# Changing a nanobody, side chain by side chain, against a Moritella DUF1805 protein

This site on a DUF1805 domain-containing protein from Moritella poses a mixed chemical problem. It combines a strand edge, whose backbone offers hydrogen bonds, with methionine and tyrosine side chains set among charged residues. A binder has to cover the greasy parts while accommodating the polar groups around them. The binder here is a 126-residue nanobody. All structures and outcomes below come from computation, not measurement.

Target sequence: MKAKMIRYELEKPLLIIKEKQGMLACAYINVETCNKTNEACAIVSGVSSYEDMMSAKIIAVSNKALNLGVNVGDTGMSAINRFK

Starting nanobody: QVQLVESGGGLVQAGDSLRLSCAASGRTSGSYLIGWFRQALGKEREFVAVILVDDGFTYYTDSVKGRFTISRDNAKNTVYLQMNSLKPEDTAVYYCARGRMRITVTIDDEEEYDYWGQGTQVTVSS

Backbone model:
Amino acid sequence: MKAKMIRYELEKPLLIIKEKQGMLACAYINVETCNKTNEACAIVSGVSSYEDMMSAKIIAVSNKALNLGVNVGDTGMSAINRFK
Amino acid sequence: QVQLVESGGGLVQAGDSLRLSCAASGRTSGSYLIGWFRQALGKEREFVAVILVDDGFTYYTDSVKGRFTISRDNAKNTVYLQMNSLKPEDTAVYYCARGRMRITVTIDDEEEYDYWGQGTQVTVSS
Repeated sequence: MKAKMIRYELEKPLLIIKEKQGMLACAYINVETCNKTNEACAIVSGVSSYEDMMSAKIIAVSNKALNLGVNVGDTGMSAINRFK
Repeated sequence: QVQLVESGGGLVQAGDSLRLSCAASGRTSGSYLIGWFRQALGKEREFVAVILVDDGFTYYTDSVKGRFTISRDNAKNTVYLQMNSLKPEDTAVYYCARGRMRITVTIDDEEEYDYWGQGTQVTVSS
């Protein structure tokens, strides 16, 4: 499964890294919505590049992401590895 | 236009290191991606690693993670693939490729890359 990455320029960039089982997303993405759609989401904030996303600490996880072993305080990179 | 030239391939023993270079002519500052792909004899070409030049993001296929490191030297317009702890299964022709950054990218998809080098052979004997 190929990784799909999204960057759209807003006042802060909208950033998403989508893997097979879930996505790492910037704080424009709402974790409560991810729970309603049964998406595995891990949310980071204060990021302005894909590199920032990988090194940032996760501030929120959807239920499905938690079930895949992704936790608040993990790095974005660890979440991406779980979502493969 | 952009031309890419790989170098640094060769014949080595298992456990050895090699450093591949991807030199670009016509390189611009800004957002683009440089990927390394490899093709073993009789196999499909596969993704190895990528660097998003302006962003700094790097990503590796699982089989090389921890052994290979992609980096760049802007002063020389060159991207490197440092290959440590080489194994016979790393034997392949290695290609560098360049793509432009878009709103959406699939970094391990060959279709994202517009320019390709000619390739450099890496052979790892046991």

Residues are numbered sequentially along each chain, not by an antibody scheme. At the start, the nanobody's CDR3 loop pairs with the target strand at Met5 and Arg7, while CDR2 lies against target Tyr50, Glu51 and Met54. Each trial alters the baseline, meaning the best design so far.

Trial 1. F57W, in CDR2, is predicted to underperform the baseline by a wide margin. Binder Phe57 rests against target Met5, Tyr50, Glu51 and Met54, whereas the tryptophan variant has no reliable modelled placement. The larger double ring may not fit this space.

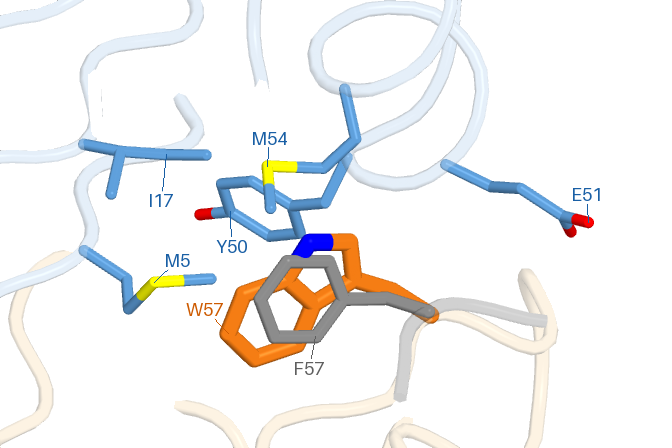
F57W beside target Met5, Ile17, Tyr50, Glu51 and Met54, with the old side chain gray, the new one orange and target residues blue. Dashes in these pictures mark polar contacts in a single prediction; the description keeps to bonds found in a majority of the models.

Trial 2. As far as predicted binding goes, I107M/D109W, in CDR3, is detrimental. Methionine keeps the contact that Ile107 makes with target Met5. Tryptophan, however, only grazes target Lys2, with which Asp109 forms a salt bridge, and binder Thr104 loses contact with target Ile6. The missing charge pair is a plausible cause, though the two changes are not separated.

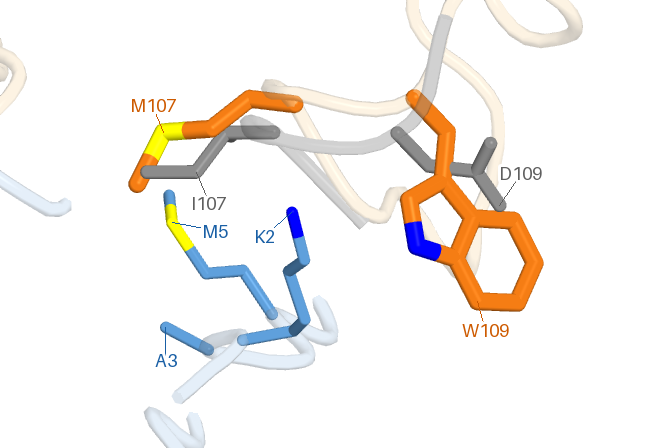
I107M/D109W with target Lys2, Ala3 and Met5.

Trial 3. Basically, V105F, in CDR3, leaves predicted binding where it is. Phenylalanine keeps the backbone hydrogen bond from Val105 to target Met5 and adds packing against Met5 and Tyr50. Extra contact need not bring a gain, and valine stays.

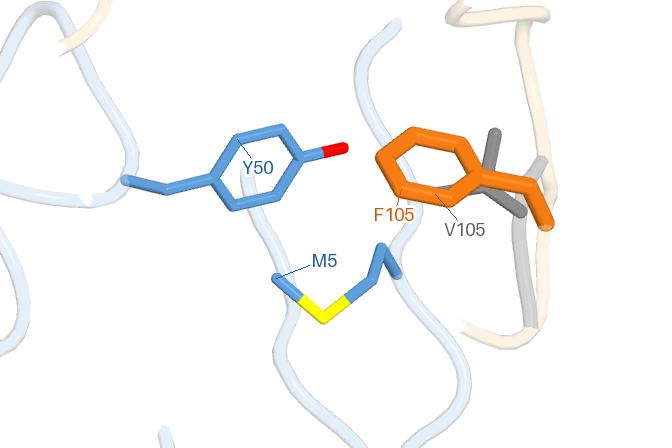
V105F with target Met5 and Tyr50.

Trial 4. The F57H variant's predicted engagement with the target fades sharply. The model cannot place it with confidence. Histidine is smaller and more polar than phenylalanine, so it probably makes a poor partner for target Met5 and Met54.

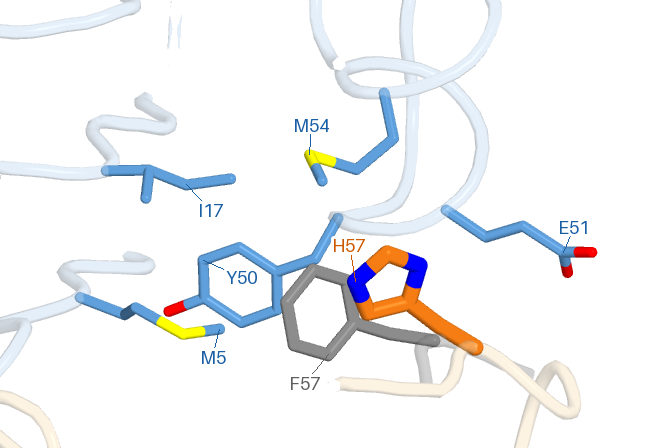
F57H laid onto the earlier design's pose, with target Met5, Ile17, Tyr50, Glu51 and Met54.

Trial 5. F57L/T106K falls far short of the baseline in the prediction. No dependable binding arrangement emerges. Leucine removes the flat CDR2 ring, while lysine puts a positive charge where CDR3's Thr106 touches target Lys2. Either could be responsible.

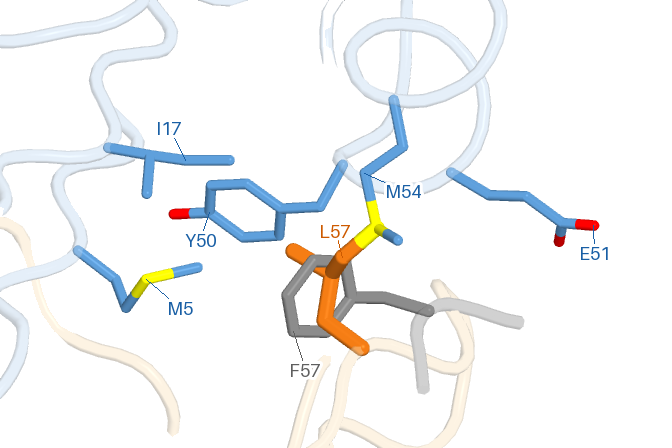
F57L with target Met5, Ile17, Tyr50, Glu51 and Met54.

Trial 6. For modelled binding, R100K, in CDR3, is neutral. Both side chains are positive, and neither touches the target consistently. Binder Thr104 again loses target Ile6, this time at no evident cost. The baseline keeps arginine.

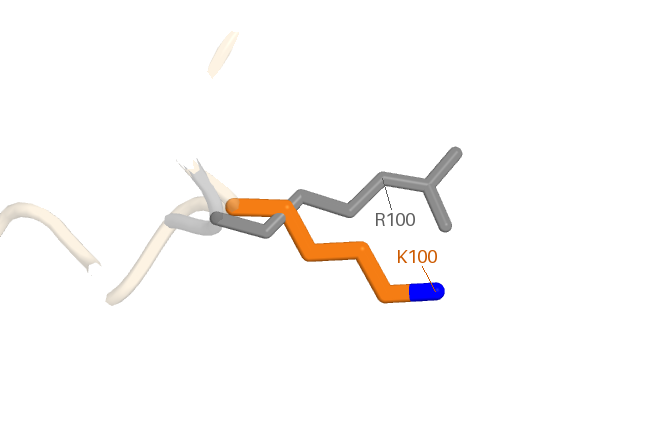
R100K, with no target residue close enough to draw.

Trial 7. I103E, in CDR3, pushes predicted binding upward. Like isoleucine, glutamate forms a backbone hydrogen bond with target Arg7 and lies against Tyr8. The differences appear elsewhere: binder Ile107 and Asp108 gain hydrogen bonds to the backbone of target Ala3, Tyr59 gains packing against Ala3, and Thr104 loses its hold on Ile6. The loop may be settling more fully along the strand. A negative charge near Arg7 could also help, although no salt bridge appears. This variant becomes the baseline.

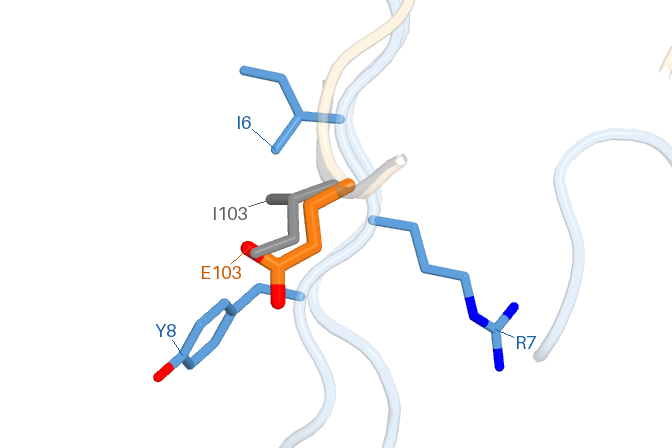
I103E with target Ile6, Arg7 and Tyr8.

Trial 8. With V105D/I107P/D108R, engagement is expected to weaken greatly. The model finds no convincing fit, and each of these CDR3 changes has a possible fault. Aspartate puts a charge against target Met5, proline lacks the backbone NH that position 107 could offer target Ala3, and arginine brings positive charge beside target Lys2.

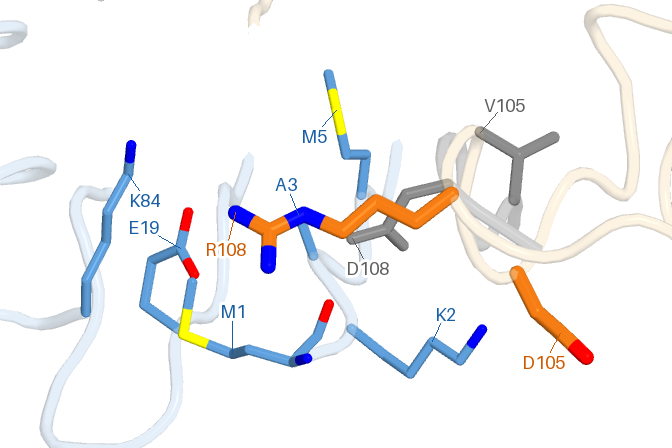
V105D and D108R laid onto the earlier design's pose, with target Met1, Lys2, Ala3, Met5, Glu19 and Lys84.

Trial 9. F57Y is predicted to underperform the baseline. Tyrosine touches the same target residues as phenylalanine, but binder Tyr59 loses its packing on target Ala3 and its hydrogen bond to Glu19. Binder Asp55 also ceases to sit near the like charge of target Glu51. The added hydroxyl may nudge CDR2 out of position.

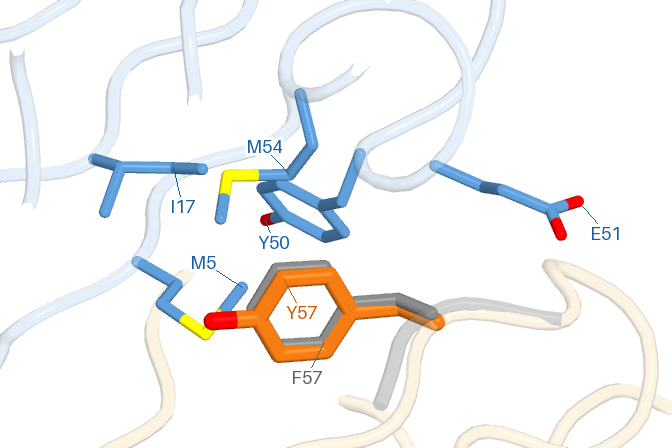
F57Y with target Met5, Ile17, Tyr50, Glu51 and Met54.

Trial 10. Where computed binding is concerned, D55N/T104W/T106D is severely detrimental. The variant's position on the target is unresolved. In the baseline, CDR2's Asp55 hydrogen-bonds to the backbone of target Tyr50 and Glu51, while in CDR3 Thr104 brushes target Met5 and Ile6, and Thr106 meets Lys2. Asparagine would ease repulsion from Glu51 but might weaken those bonds. No single change can be blamed.

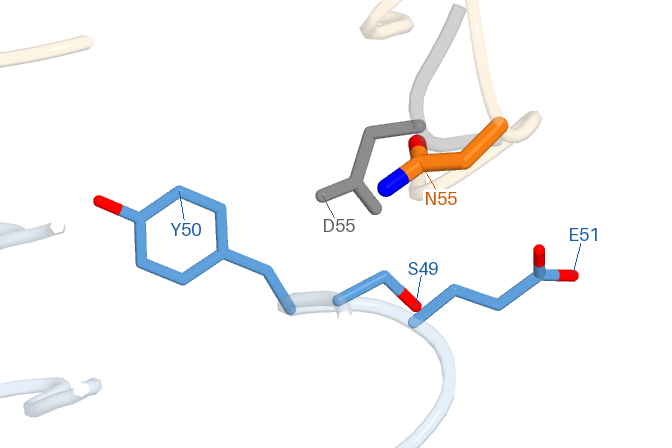
D55N laid onto the earlier design's pose, with target Ser49, Tyr50 and Glu51.

Trial 11. E111D, in CDR3, moves predicted binding essentially nowhere. It shortens an acidic side chain that has no lasting target contact before or after. The change is not kept.

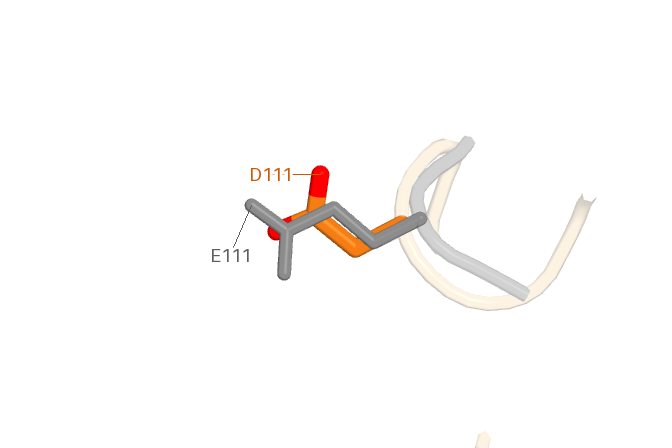
E111D, with no target residue near enough to show.

Trial 12. The T104M variant's modelled engagement likely remains steady. Methionine packs against target Ile6, which threonine only skims. As in trial 6, this contact seems to matter little, and threonine stays.

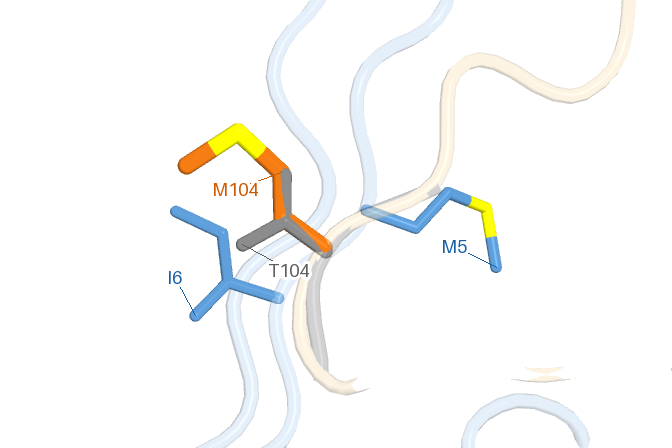
T104M with target Met5 and Ile6.

Trial 13. V53I/R102T roughly matches the baseline in the prediction. The changes enlarge a hydrophobic CDR2 residue and remove a positive charge from CDR3. Neither position holds a stable contact with the target in either form, and the baseline stands.

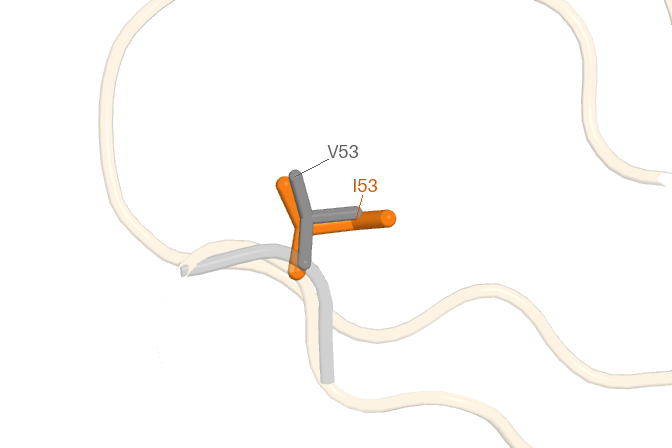
V53I, with no target residue in drawing range.

Trial 14. As far as predicted binding goes, L33M/R102T is beneficial. Neither CDR1 position 33 nor CDR3 position 102 touches the target consistently, so contacts do not explain the gain. Comparison with trial 13 hints at an indirect effect of methionine, perhaps on loop support, but L33M is never tried alone. Both changes enter the baseline.

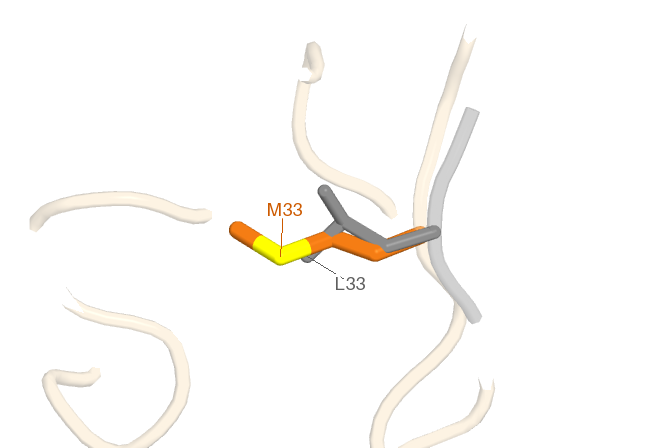
L33M, with no target residue close enough to draw.

Trial 15. D55W/Y59K, in CDR2, pushes predicted binding steeply downward. No trustworthy complex results. Tryptophan cannot reproduce aspartate's hydrogen bonds to the backbone of target Tyr50 and Glu51. Lysine replaces a ring that lies against target Ala3, Glu19 and Lys84 and hydrogen-bonds to Glu19. Either loss might destabilize the interface.

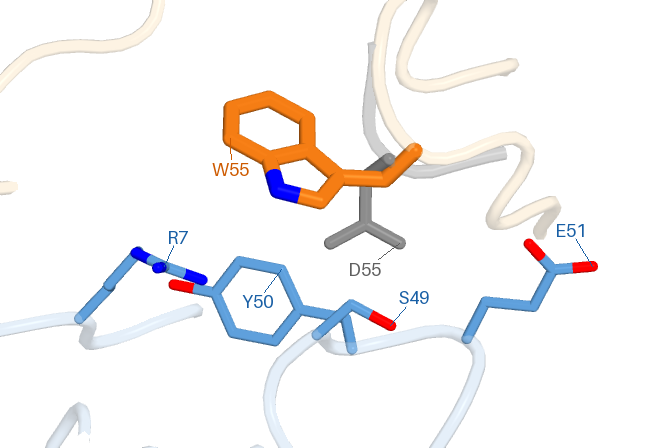
D55W laid onto the earlier design's pose, with target Arg7, Ser49, Tyr50 and Glu51.

Trial 16. With L52I/R100K/D108T, predicted engagement intensifies. In CDR2, isoleucine preserves leucine's contact with target Tyr50. In CDR3, Lys100 makes no steady contact, while Thr108 keeps the hydrogen bond to the target's Ala3 backbone but gives up packing against Lys2. Binder Tyr59 gains contact with target Met1. R100K was neutral on an earlier baseline, which points tentatively to the other changes, though neither is isolated. All three are kept.

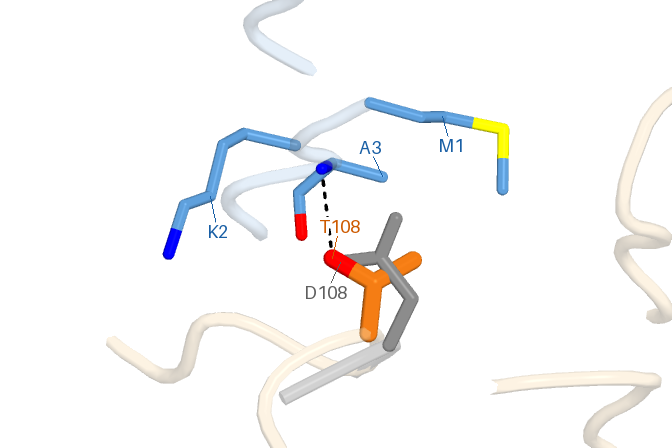
D108T with target Met1, Lys2 and Ala3.

The best design overall carries L33M/L52I/R100K/R102T/I103E/D108T. It is predicted to bind far better than the starting nanobody, and its interface is modelled with confidence.

Final nanobody: QVQLVESGGGLVQAGDSLRLSCAASGRTSGSYMIGWFRQALGKEREFVAVIIVDDGFTYYTDSVKGRFTISRDNAKNTVYLQMNSLKPEDTAVYYCARGKMTETVTITDEEEYDYWGQGTQVTVSS

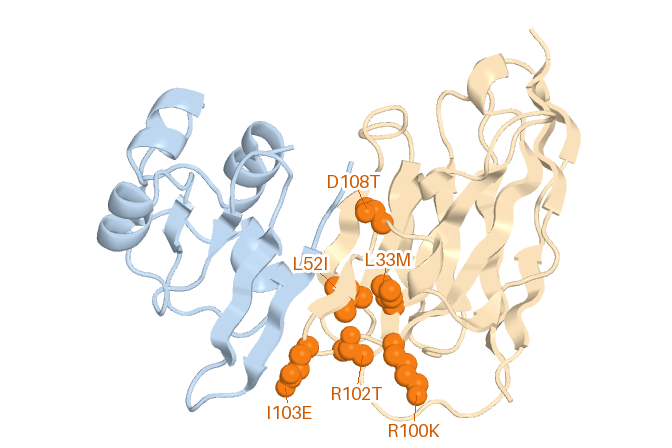
The whole final complex, with the target pale blue, the binder pale orange and side chains that differ from the start as orange spheres.

Against this target, the predictions favor a CDR3 that pairs with the exposed strand, with binder positions 103, 105 and 107 bonding backbone to backbone with target Arg7, Met5 and Ala3. Glutamate is preferred to isoleucine at 103. Hydrophobic side chains suit 105 and 107, beside target Met5, though extra bulk at 104 or 105 brings no clear gain. The best design also has a small hydrogen-bonding residue at 108 and an aspartate at 109 paired with target Lys2.

In CDR2, the clearest preference is for binder Phe57, which finally nestles among target Met5, Ile17, Tyr50, Glu51 and Met54. Around it, the favored design keeps a branched hydrophobe at 52 against target Tyr50, Asp55 on the backbone of target Tyr50 and Glu51, and Tyr59 bonded to target Glu19. From the binder's framework, Phe47 meets target Met1, Asp62 pairs with Lys84 and Lys65 bonds to Asn81, although these positions are not varied.

The predictions argue most directly against larger or more polar rings at binder position 57. With less certainty, because the changes come in groups, they also discourage replacing Asp55, Tyr59 or Asp109, putting a charge at 105 or 106, and introducing proline at 107 or arginine at 108.